# Fitting a nanobody to a Chloroflexota glutaredoxin domain

How does a binder grip a surface that offers few large side chains to hold? The site on this glutaredoxin domain-containing protein, from an unclassified Chloroflexota organism, combines an alanine-rich helix with the edge of a β-strand. The helix presents methyl groups and carbonyls, the strand presents backbone in need of hydrogen-bond partners, and a histidine and a tryptophan lie between them.

The target sequence: MTLVLYHRIADAECAAVRRIIVERGLKPRIDFQNVLTDAAEAFAAHGGERVPALWDGESLHQGRAAVLDALDGIR

The starting nanobody (VHH): QVQLVESGGGLVQAGGSLRLSCAASGFTVSTYNMHWYRQAPGKEREWVAAILSTGGRTHYADSVKGRFTISRDNAKNTVYLQMNSLKPEDTAVYYCNVMVPISSGVIRGYWGQGTQVTVSA

Predicted structure:
């Protein structure tokens, strides 16, 4: 299972989500992709409109609340 | 029920061309963003190309830009991937995908079973 977090480094909500990922020990399971780089086209192609967004292999979860809800299902 | 069926794969020599088809049922292909992905042996599935519902805008992975073209035929409810200048590195199972909004902020992907493309040196 490949989890991808689409994020911007200087975004406060992305930073909050990244901290929670680290706090929960999930960092090794998540590929972090910066939407200002090569990930921009892939993010748009997935219907991505806002960060943070989590791709869980089946669905894209957009926004802090949706991402945190999806992360709760991973434990 | 959403269904996607890929076809058009096969064996082709390097430098050759193939056109893949993705026949859709259970939805109209212009309604949602549609994609091609591929998965080579021993590798993770990778995104290849997208055609967006809005305006039919297209996007491509860097590895295929200039060689591959995604398109759709709304009358046939079918999405295509025209693959030109094929390389052995393009060898993979190619999957069609549709991304469907299912709730606030959540977009679910549906996949076909794939079609094998093999490019010989």
């Amino acid at each position: 299972m490949t989890l991808v977090l689409y994020h911007r480094i200087a975004d406060a909500e992305c930073a909050a989500v990244r901290r929670i990922i680290v706090e929960r020990g999930l960092k090794p399971r998540i590929d972090f992709q910066n939407v200002l780089t090569d990930a921009a086209e892939a993010f748009a192609a997935h219907g991505g409109e806002r960060v943070p967004a989590l791709w869980d292999g089946e669905s894209l979860h957009q926004g802090r609340a949706a991402v945190l809800d999806a992360l709760d299902g991973i434990r | 029920q959403v269904q996607l069926v890929e076809s058009g794969g096969g064996l082709v020599q390097a430098g050759g061309s193939l056109r893949l088809s993705c026949a859709a049922s259970g939805f109209t292909v212009s309604t949602y963003n549609m994609h091609w992905y591929r998965q080579a042996p021993g590798k993770e599935r990778e995104w290849v190309a997208a055609i967006l519902s809005t305006g039919g805008r297209t996007h491509y992975a860097d590895s295929v830009k200039g060689r591959f073209t995604i398109s759709r035929d709304n009358a046939k409810n079918t999405v295509y991937l025209q693959m030109n200048s094929l390389k052995p590195e393009d060898t993979a199972v190619y999957y069609c995908n549709v991304m469907v909004p299912i709730s606030s902020g959540v977009i679910r992907g549906y996949w076909g079973q794939g079609t094998q493309v093999t490019v010989s040196a």

Every structure and binding outcome here is a computed prediction, with no affinity measurement behind it. Numbering is sequential along each chain and follows no antibody scheme. Each candidate carries substitutions in the nanobody and is compared with the current lead, which at first is the starting design.

## The helix face and the strand edge

Problem: In CDR2, A50 rests against target A45, while L52 only grazes target A44 and A45. Is A to I at position 50, with L to F at position 52, a neutral change for binding?

Solution: No, it is predicted to be detrimental, and the starting design stays. The candidate has no reliable docked pose. Two larger side chains may crowd the helix, though neither can be blamed individually.

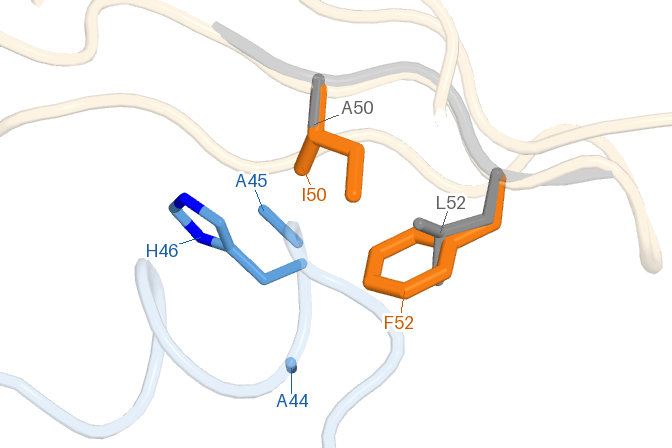
A50I and L52F laid onto the earlier design's pose near target A44, A45 and H46, with old side chains gray, new ones orange and target residues blue. These views use one predicted model apiece and draw its polar contacts as dashes; the text counts only contacts that most of the models share.

Problem: In CDR3, G105 and G109 form backbone-to-backbone hydrogen bonds with target Q62 and E58, respectively. Do G to T at position 105 and G to A at position 109 improve recognition?

Solution: Yes, predicted recognition improves, and this becomes the current lead. Both backbone bonds survive, and the A109 methyl meets target W55. At target A45, binder N33 gains a backbone hydrogen bond and L52 gains packing, while binder W47 loses contact. Replacing flexible glycines may steady the strand pairing, but the two substitutions share the credit.

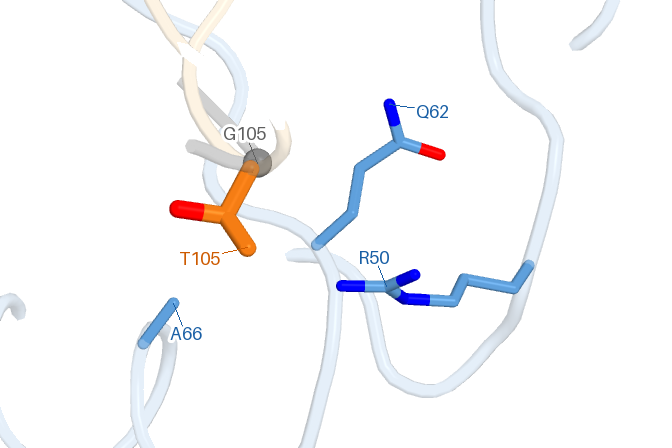
G105T with target R50, Q62 and A66.

Problem: T105 pairs with the backbone of target Q62, and V106 leans on target H61. Does T to G at position 105, with V to G at position 106, improve or worsen binding?

Solution: It worsens predicted binding greatly, leaving no trustworthy pose, and the lead stands. Consecutive glycines probably make this stretch too flexible to lie along the target's strand.

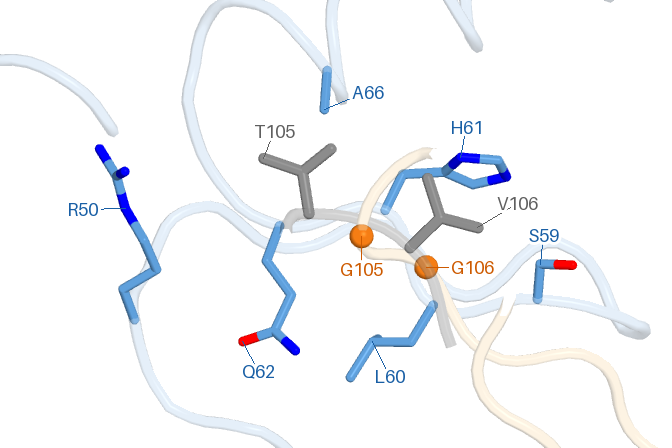
T105G and V106G with target R50, S59, L60, H61, Q62 and A66.

Problem: V106 contacts target H61. Evaluate V to I at position 106: better binder, worse binder or equivalent?

Solution: Equivalent, as modelled, so valine stays. Isoleucine also reaches H61, while the helix gains some contacts and loses others. Both residues are β-branched and suit a strand, and the extra carbon seems to add little.

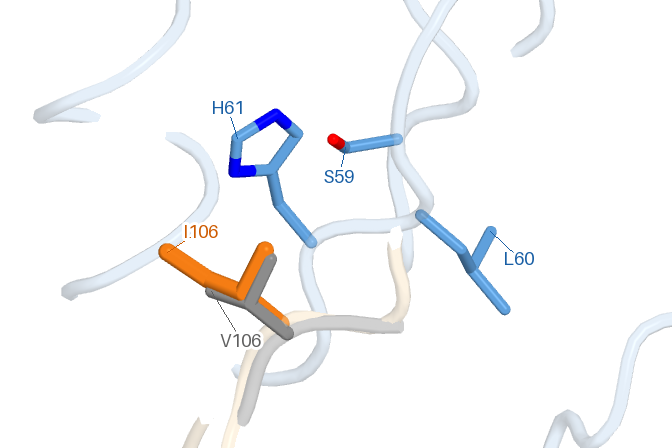
V106I with target S59, L60 and H61.

## Where CDR3 meets target H46

Problem: M99 lies against target H46. Is the candidate with M to R at position 99 a stronger or weaker binder than the current lead?

Solution: Much weaker, by prediction, and it is dropped. No dependable pose emerges. Arginine probably brings a charge into a sheltered spot that suits methionine's nonpolar chain.

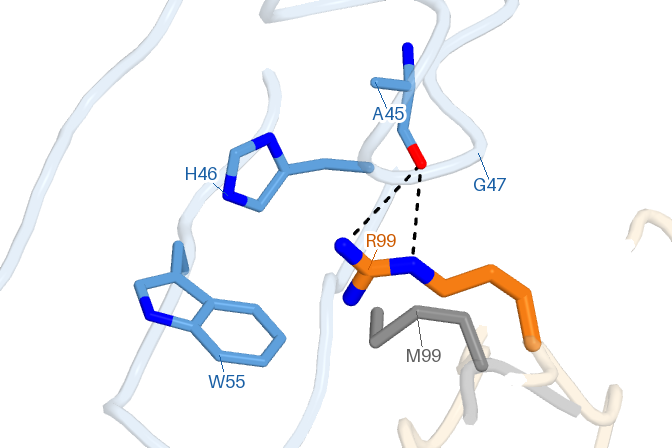
M99R with target A45, H46, G47 and W55.

Problem: M99 and V106 touch target H46 and H61, respectively. Is M to S at position 99, with V to S at position 106, a neutral change?

Solution: No, the computed effect is detrimental, and the lead is unchanged. The pose is uncertain. Small polar serines plausibly give up packing against the histidines, though the cost cannot be divided between them.

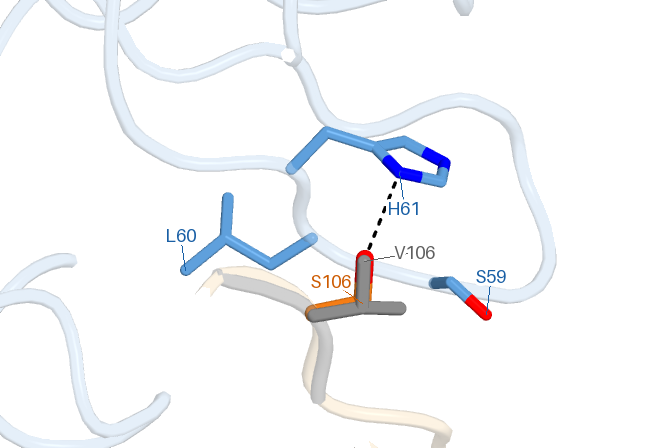
V106S with target S59, L60 and H61.

Problem: Starting again from M99 against target H46, does M to D at position 99 improve recognition?

Solution: No, predicted recognition worsens sharply, with no credible pose, so methionine stays. Aspartate can pair with histidine, but stripping water from a carboxylate is costly. With both charges faring badly, this position appears to need uncharged packing.

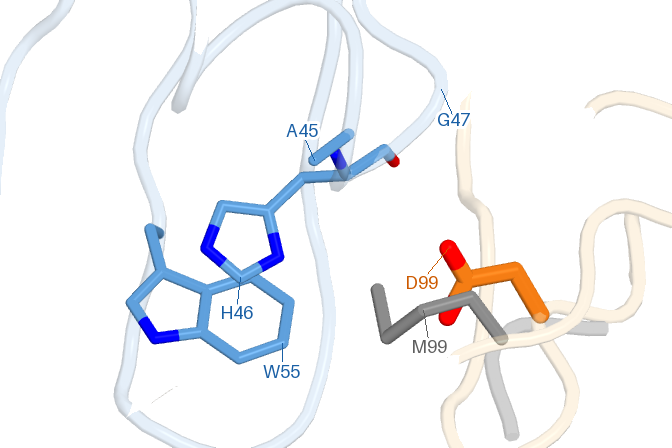
M99D with target A45, H46, G47 and W55.

## CDR1 and the CDR3 strand

Problem: In CDR1, H35 hydrogen-bonds to the backbone of target A45 and packs against A45 and H46. Does H to I at position 35 improve or worsen binding?

Solution: It improves predicted binding by a wide margin and becomes the current lead. I35 gives up the hydrogen bond but keeps both packing contacts. Binder N33 gains a bond to the backbone of target A44, binder Y60 bonds through its backbone to target E41, and A50 touches target A45 as L52 lets go.

An aliphatic side chain likely fits the alanine methyl better than a polar ring does, letting the helix settle. A hydrogen bond can evidently be worth trading away.

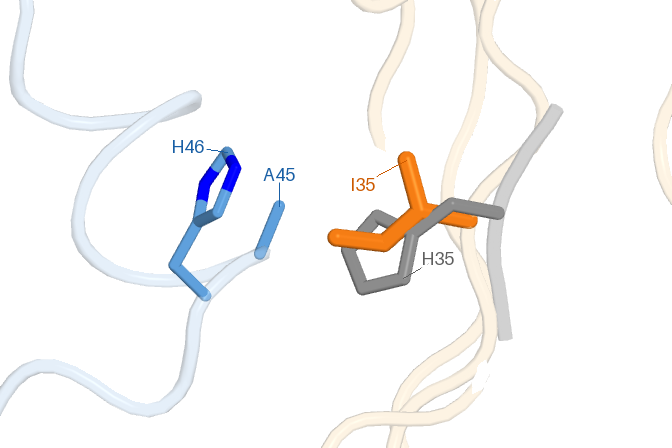
H35I with target A45 and H46.

Problem: V106 still sits against target H61. Evaluate V to N at position 106: better, worse or equivalent?

Solution: Equivalent in the prediction, so it is not carried forward. N106 trades the H61 packing for a hydrogen bond to target S59, and binder W111 gains one to the backbone of target G57. Accepting both isoleucine and asparagine suggests a partly exposed position.

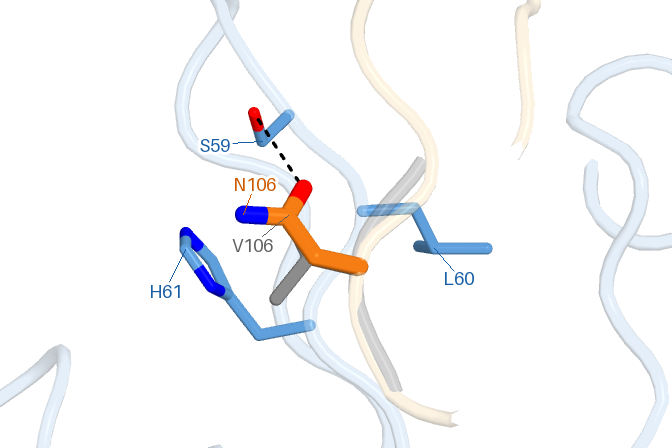
V106N with target S59, L60 and H61.

Problem: A109 touches target W55 and pairs with the backbone of target E58. Does A to K at position 109 make a stronger or weaker binder?

Solution: A far weaker one is predicted, and alanine stays. No pose can be assigned with confidence. The nearby glutamate might seem to invite lysine, but that bond is between backbones. The side chain faces tryptophan, where a long, charged group probably fits poorly.

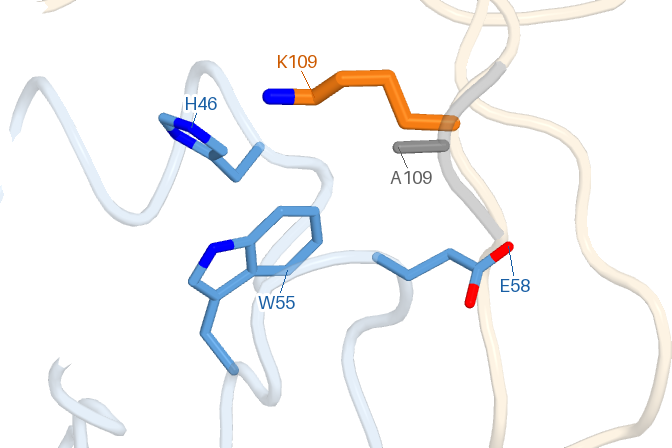
A109K with target H46, W55 and E58.

Problem: N33 hydrogen-bonds to the backbone of target A44 and A45. I107 packs against target G47 and L60 and pairs with the L60 backbone. Is N to M at position 33, with I to S at position 107, neutral?

Solution: No, it is predicted to be highly detrimental, and the lead holds. M33 touches target A45, H46 and G47 but loses both hydrogen bonds. S107 keeps only its backbone bond, and the salt bridge from binder K65 to target E41 disappears. Putting a nonpolar group against carbonyls and a polar one against leucine may each contribute.

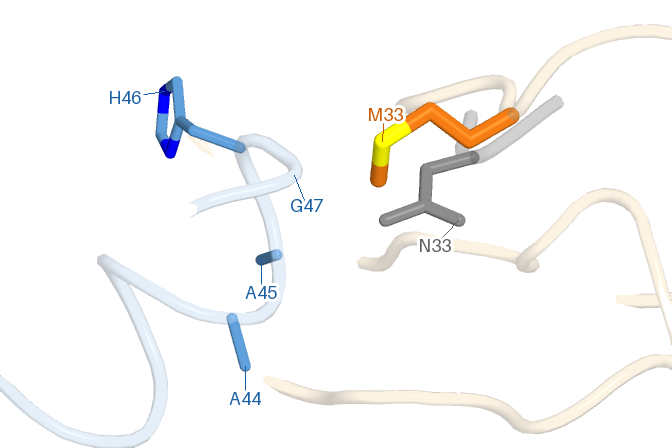
N33M with target A44, A45, H46 and G47.

## The CDR3 tip and the patch around target W55

Problem: T105 pairs with the backbone of target Q62 and now also touches target A66. Does T to F at position 105 improve recognition?

Solution: No, predicted recognition is essentially unaffected, and threonine stays. F105 keeps the backbone bond and lies against target R50 instead of A66, while V106 loses target H61. The ring seems simply to exchange one peripheral contact for another.

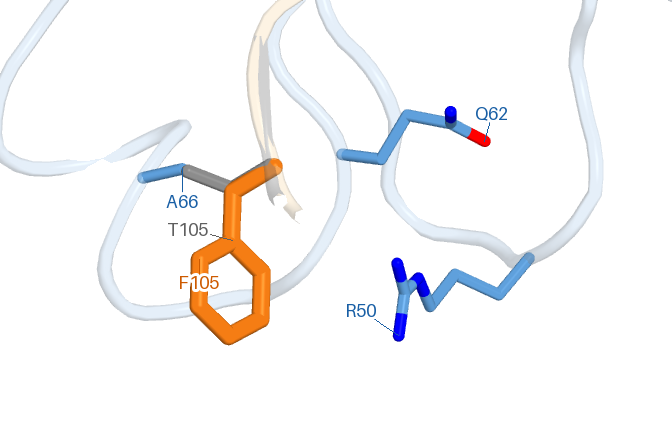
T105F with target R50, Q62 and A66.

Problem: M99 contacts target H46 and W55, while I107 contacts target G47 and L60 and pairs with the L60 backbone. Does M to Y at position 99, with I to L at position 107, improve or worsen binding?

Solution: It worsens computed binding severely and is set aside. There is no reliable pose to inspect. A rigid ring may not fit where methionine bends, and leucine branches differently from isoleucine, so either could disturb the packing.

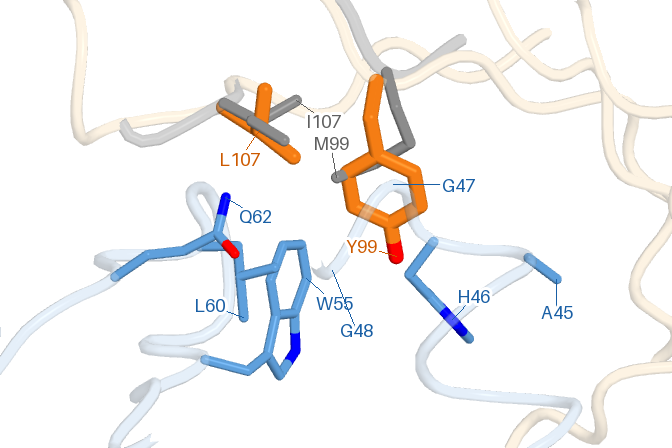
I107L and M99Y with target A45, H46, G47, G48, W55, L60 and Q62.

Problem: Binder A50 touches target A45, and A109 touches target W55 while pairing with E58. Evaluate A to S at position 50 with A to M at position 109: better, worse or equivalent?

Solution: A much worse binder is predicted, so both alanines remain. The new residues keep those contacts, but N33 loses both helix hydrogen bonds and I35 loses target A45. Added bulk at 109 or a hydroxyl at 50 may shift the nanobody on the helix.

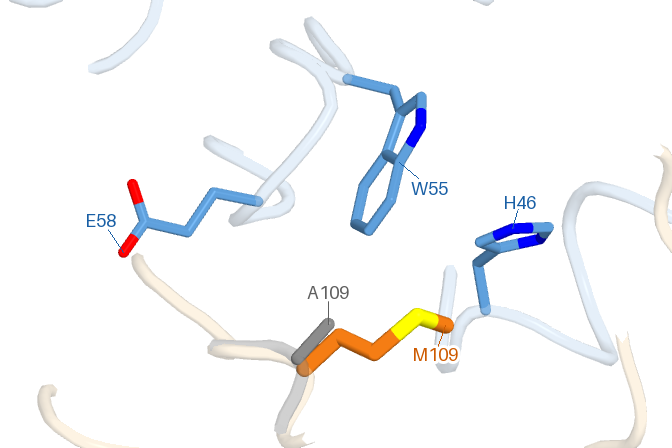
A109M with target H46, W55 and E58.

Problem: S104 only brushes target R50. Is the candidate with S to W at position 104 stronger or weaker than the current lead?

Solution: Neither; it is modelled as about on par, and serine stays. W104 hydrogen-bonds to R50 through its backbone, but the indole gains no packing, suggesting that it points into solvent.

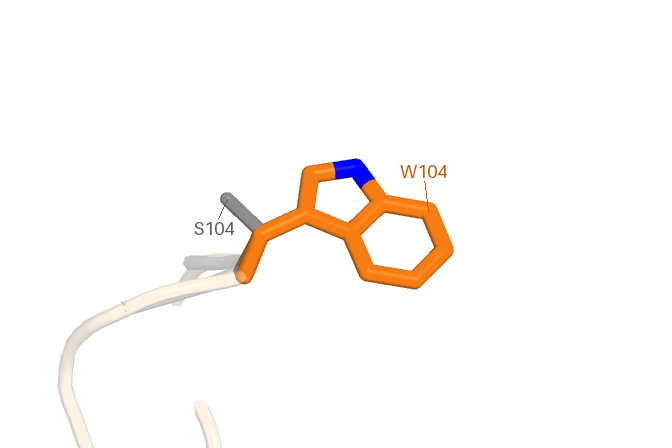
S104W, with no target residue close enough to be drawn.

Problem: I35 packs against target A45 and H46, and A109 meets target W55 while pairing with E58. Is I to F at position 35, with A to L at position 109, neutral?

Solution: No, the predicted harm is large, and the lead is kept. Both new residues retain those contacts, and a few others appear. However, N33 loses its bond to target A44, A50 loses target A45, and M99 moves from target W55 toward G47. Overpacking is plausible, since every enlargement of A109 accompanies a steep drop, though F35 may contribute.

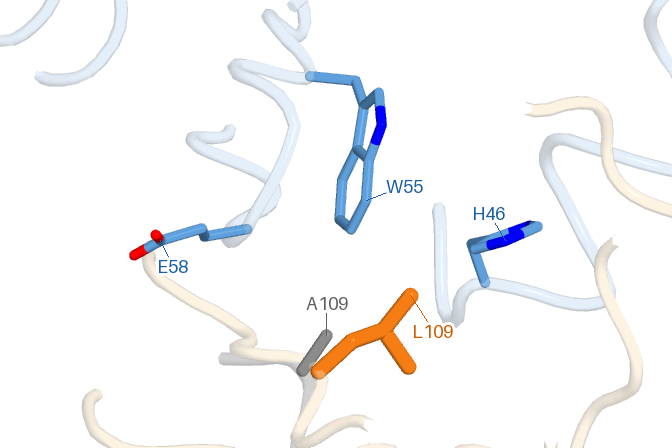
A109L with target H46, W55 and E58.

## The rim of the interface

Problem: L52 makes only glancing contact with target A44 and A45, and T105 pairs with target Q62 and touches A66. Do L to W at position 52 and T to V at position 105 improve recognition?

Solution: No, predicted recognition is far worse, and neither is kept. W52 packs against both alanines, and V105 preserves threonine's contacts. Yet binder Y60 and K65 lose their bonds to target E41, and A50 loses target A45. Tryptophan wedging the helix away is the likelier cause, although it is not tested alone.

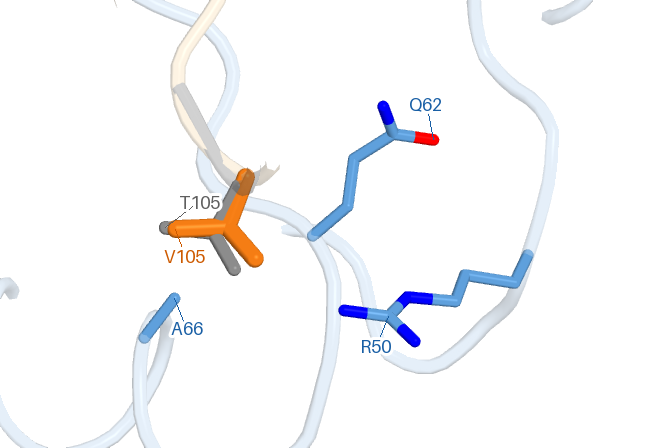
T105V with target R50, Q62 and A66.

Problem: T105 again has its Q62 backbone bond and A66 contact on the target. Does T to A at position 105 improve or worsen binding?

Solution: Neither; the prediction looks neutral, and the lead is unchanged. A105 loses the A66 contact but keeps the backbone bond. With alanine, threonine and phenylalanine all comparable, the backbone seems to do most of the work here.

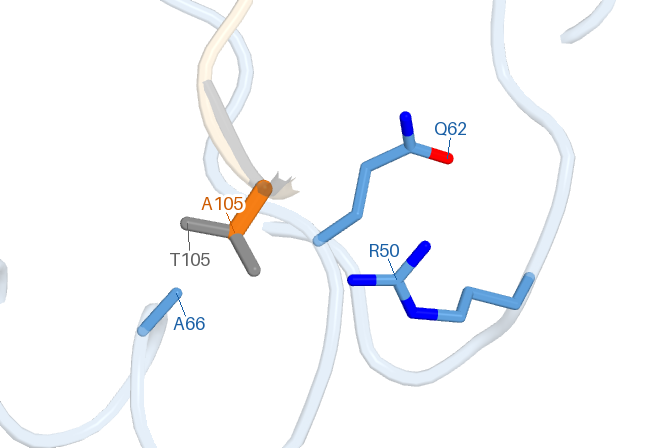
T105A with target R50, Q62 and A66.

## The whole interface

The best design carries H to I at position 35, G to T at position 105 and G to A at position 109. It is predicted to bind far better than the starting nanobody, with a confidently modelled interface.

Its sequence: QVQLVESGGGLVQAGGSLRLSCAASGFTVSTYNMIWYRQAPGKEREWVAAILSTGGRTHYADSVKGRFTISRDNAKNTVYLQMNSLKPEDTAVYYCNVMVPISSTVIRAYWGQGTQVTVSA

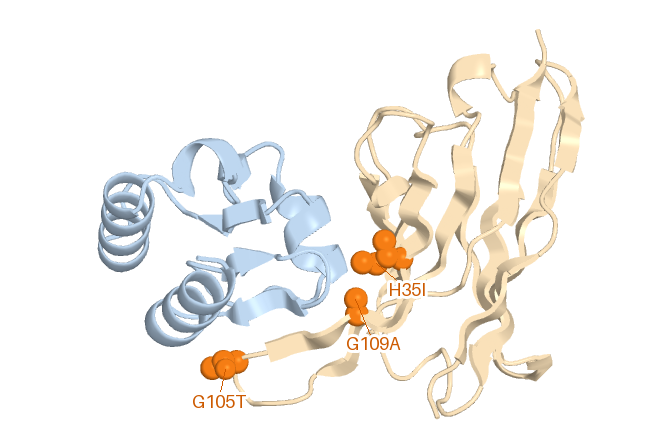
The final complex, with the target pale blue, the binder pale orange and side chains that differ from the start as orange spheres.

At the target's helix, the predictions favor compact nonpolar packing bordered by polar contacts. Binder I35 covers target A45 and H46, with the small A50 alongside. Binder N33 bonds to the helix backbone, Y37 to target H46, and Y60 and K65 to target E41.

Along the target's strand, they favor backbone pairing from binder positions 105, 107 and 109. The best side chains seen nearby are flexible, uncharged methionine at 99 against target H46 and W55, isoleucine at 107 against target L60, and a small alanine at 109 against W55. Positions 104, 105 and 106 accept varied side chains.

The predictions disfavor charge at binder position 99 and lysine at 109. On evidence from paired substitutions, they also argue against consecutive glycines at 105 and 106, bulky nonpolar residues at 109, and aromatic rings at 35 or 52. This target appears to reward a snug fit that leaves its backbone hydrogen bonds intact.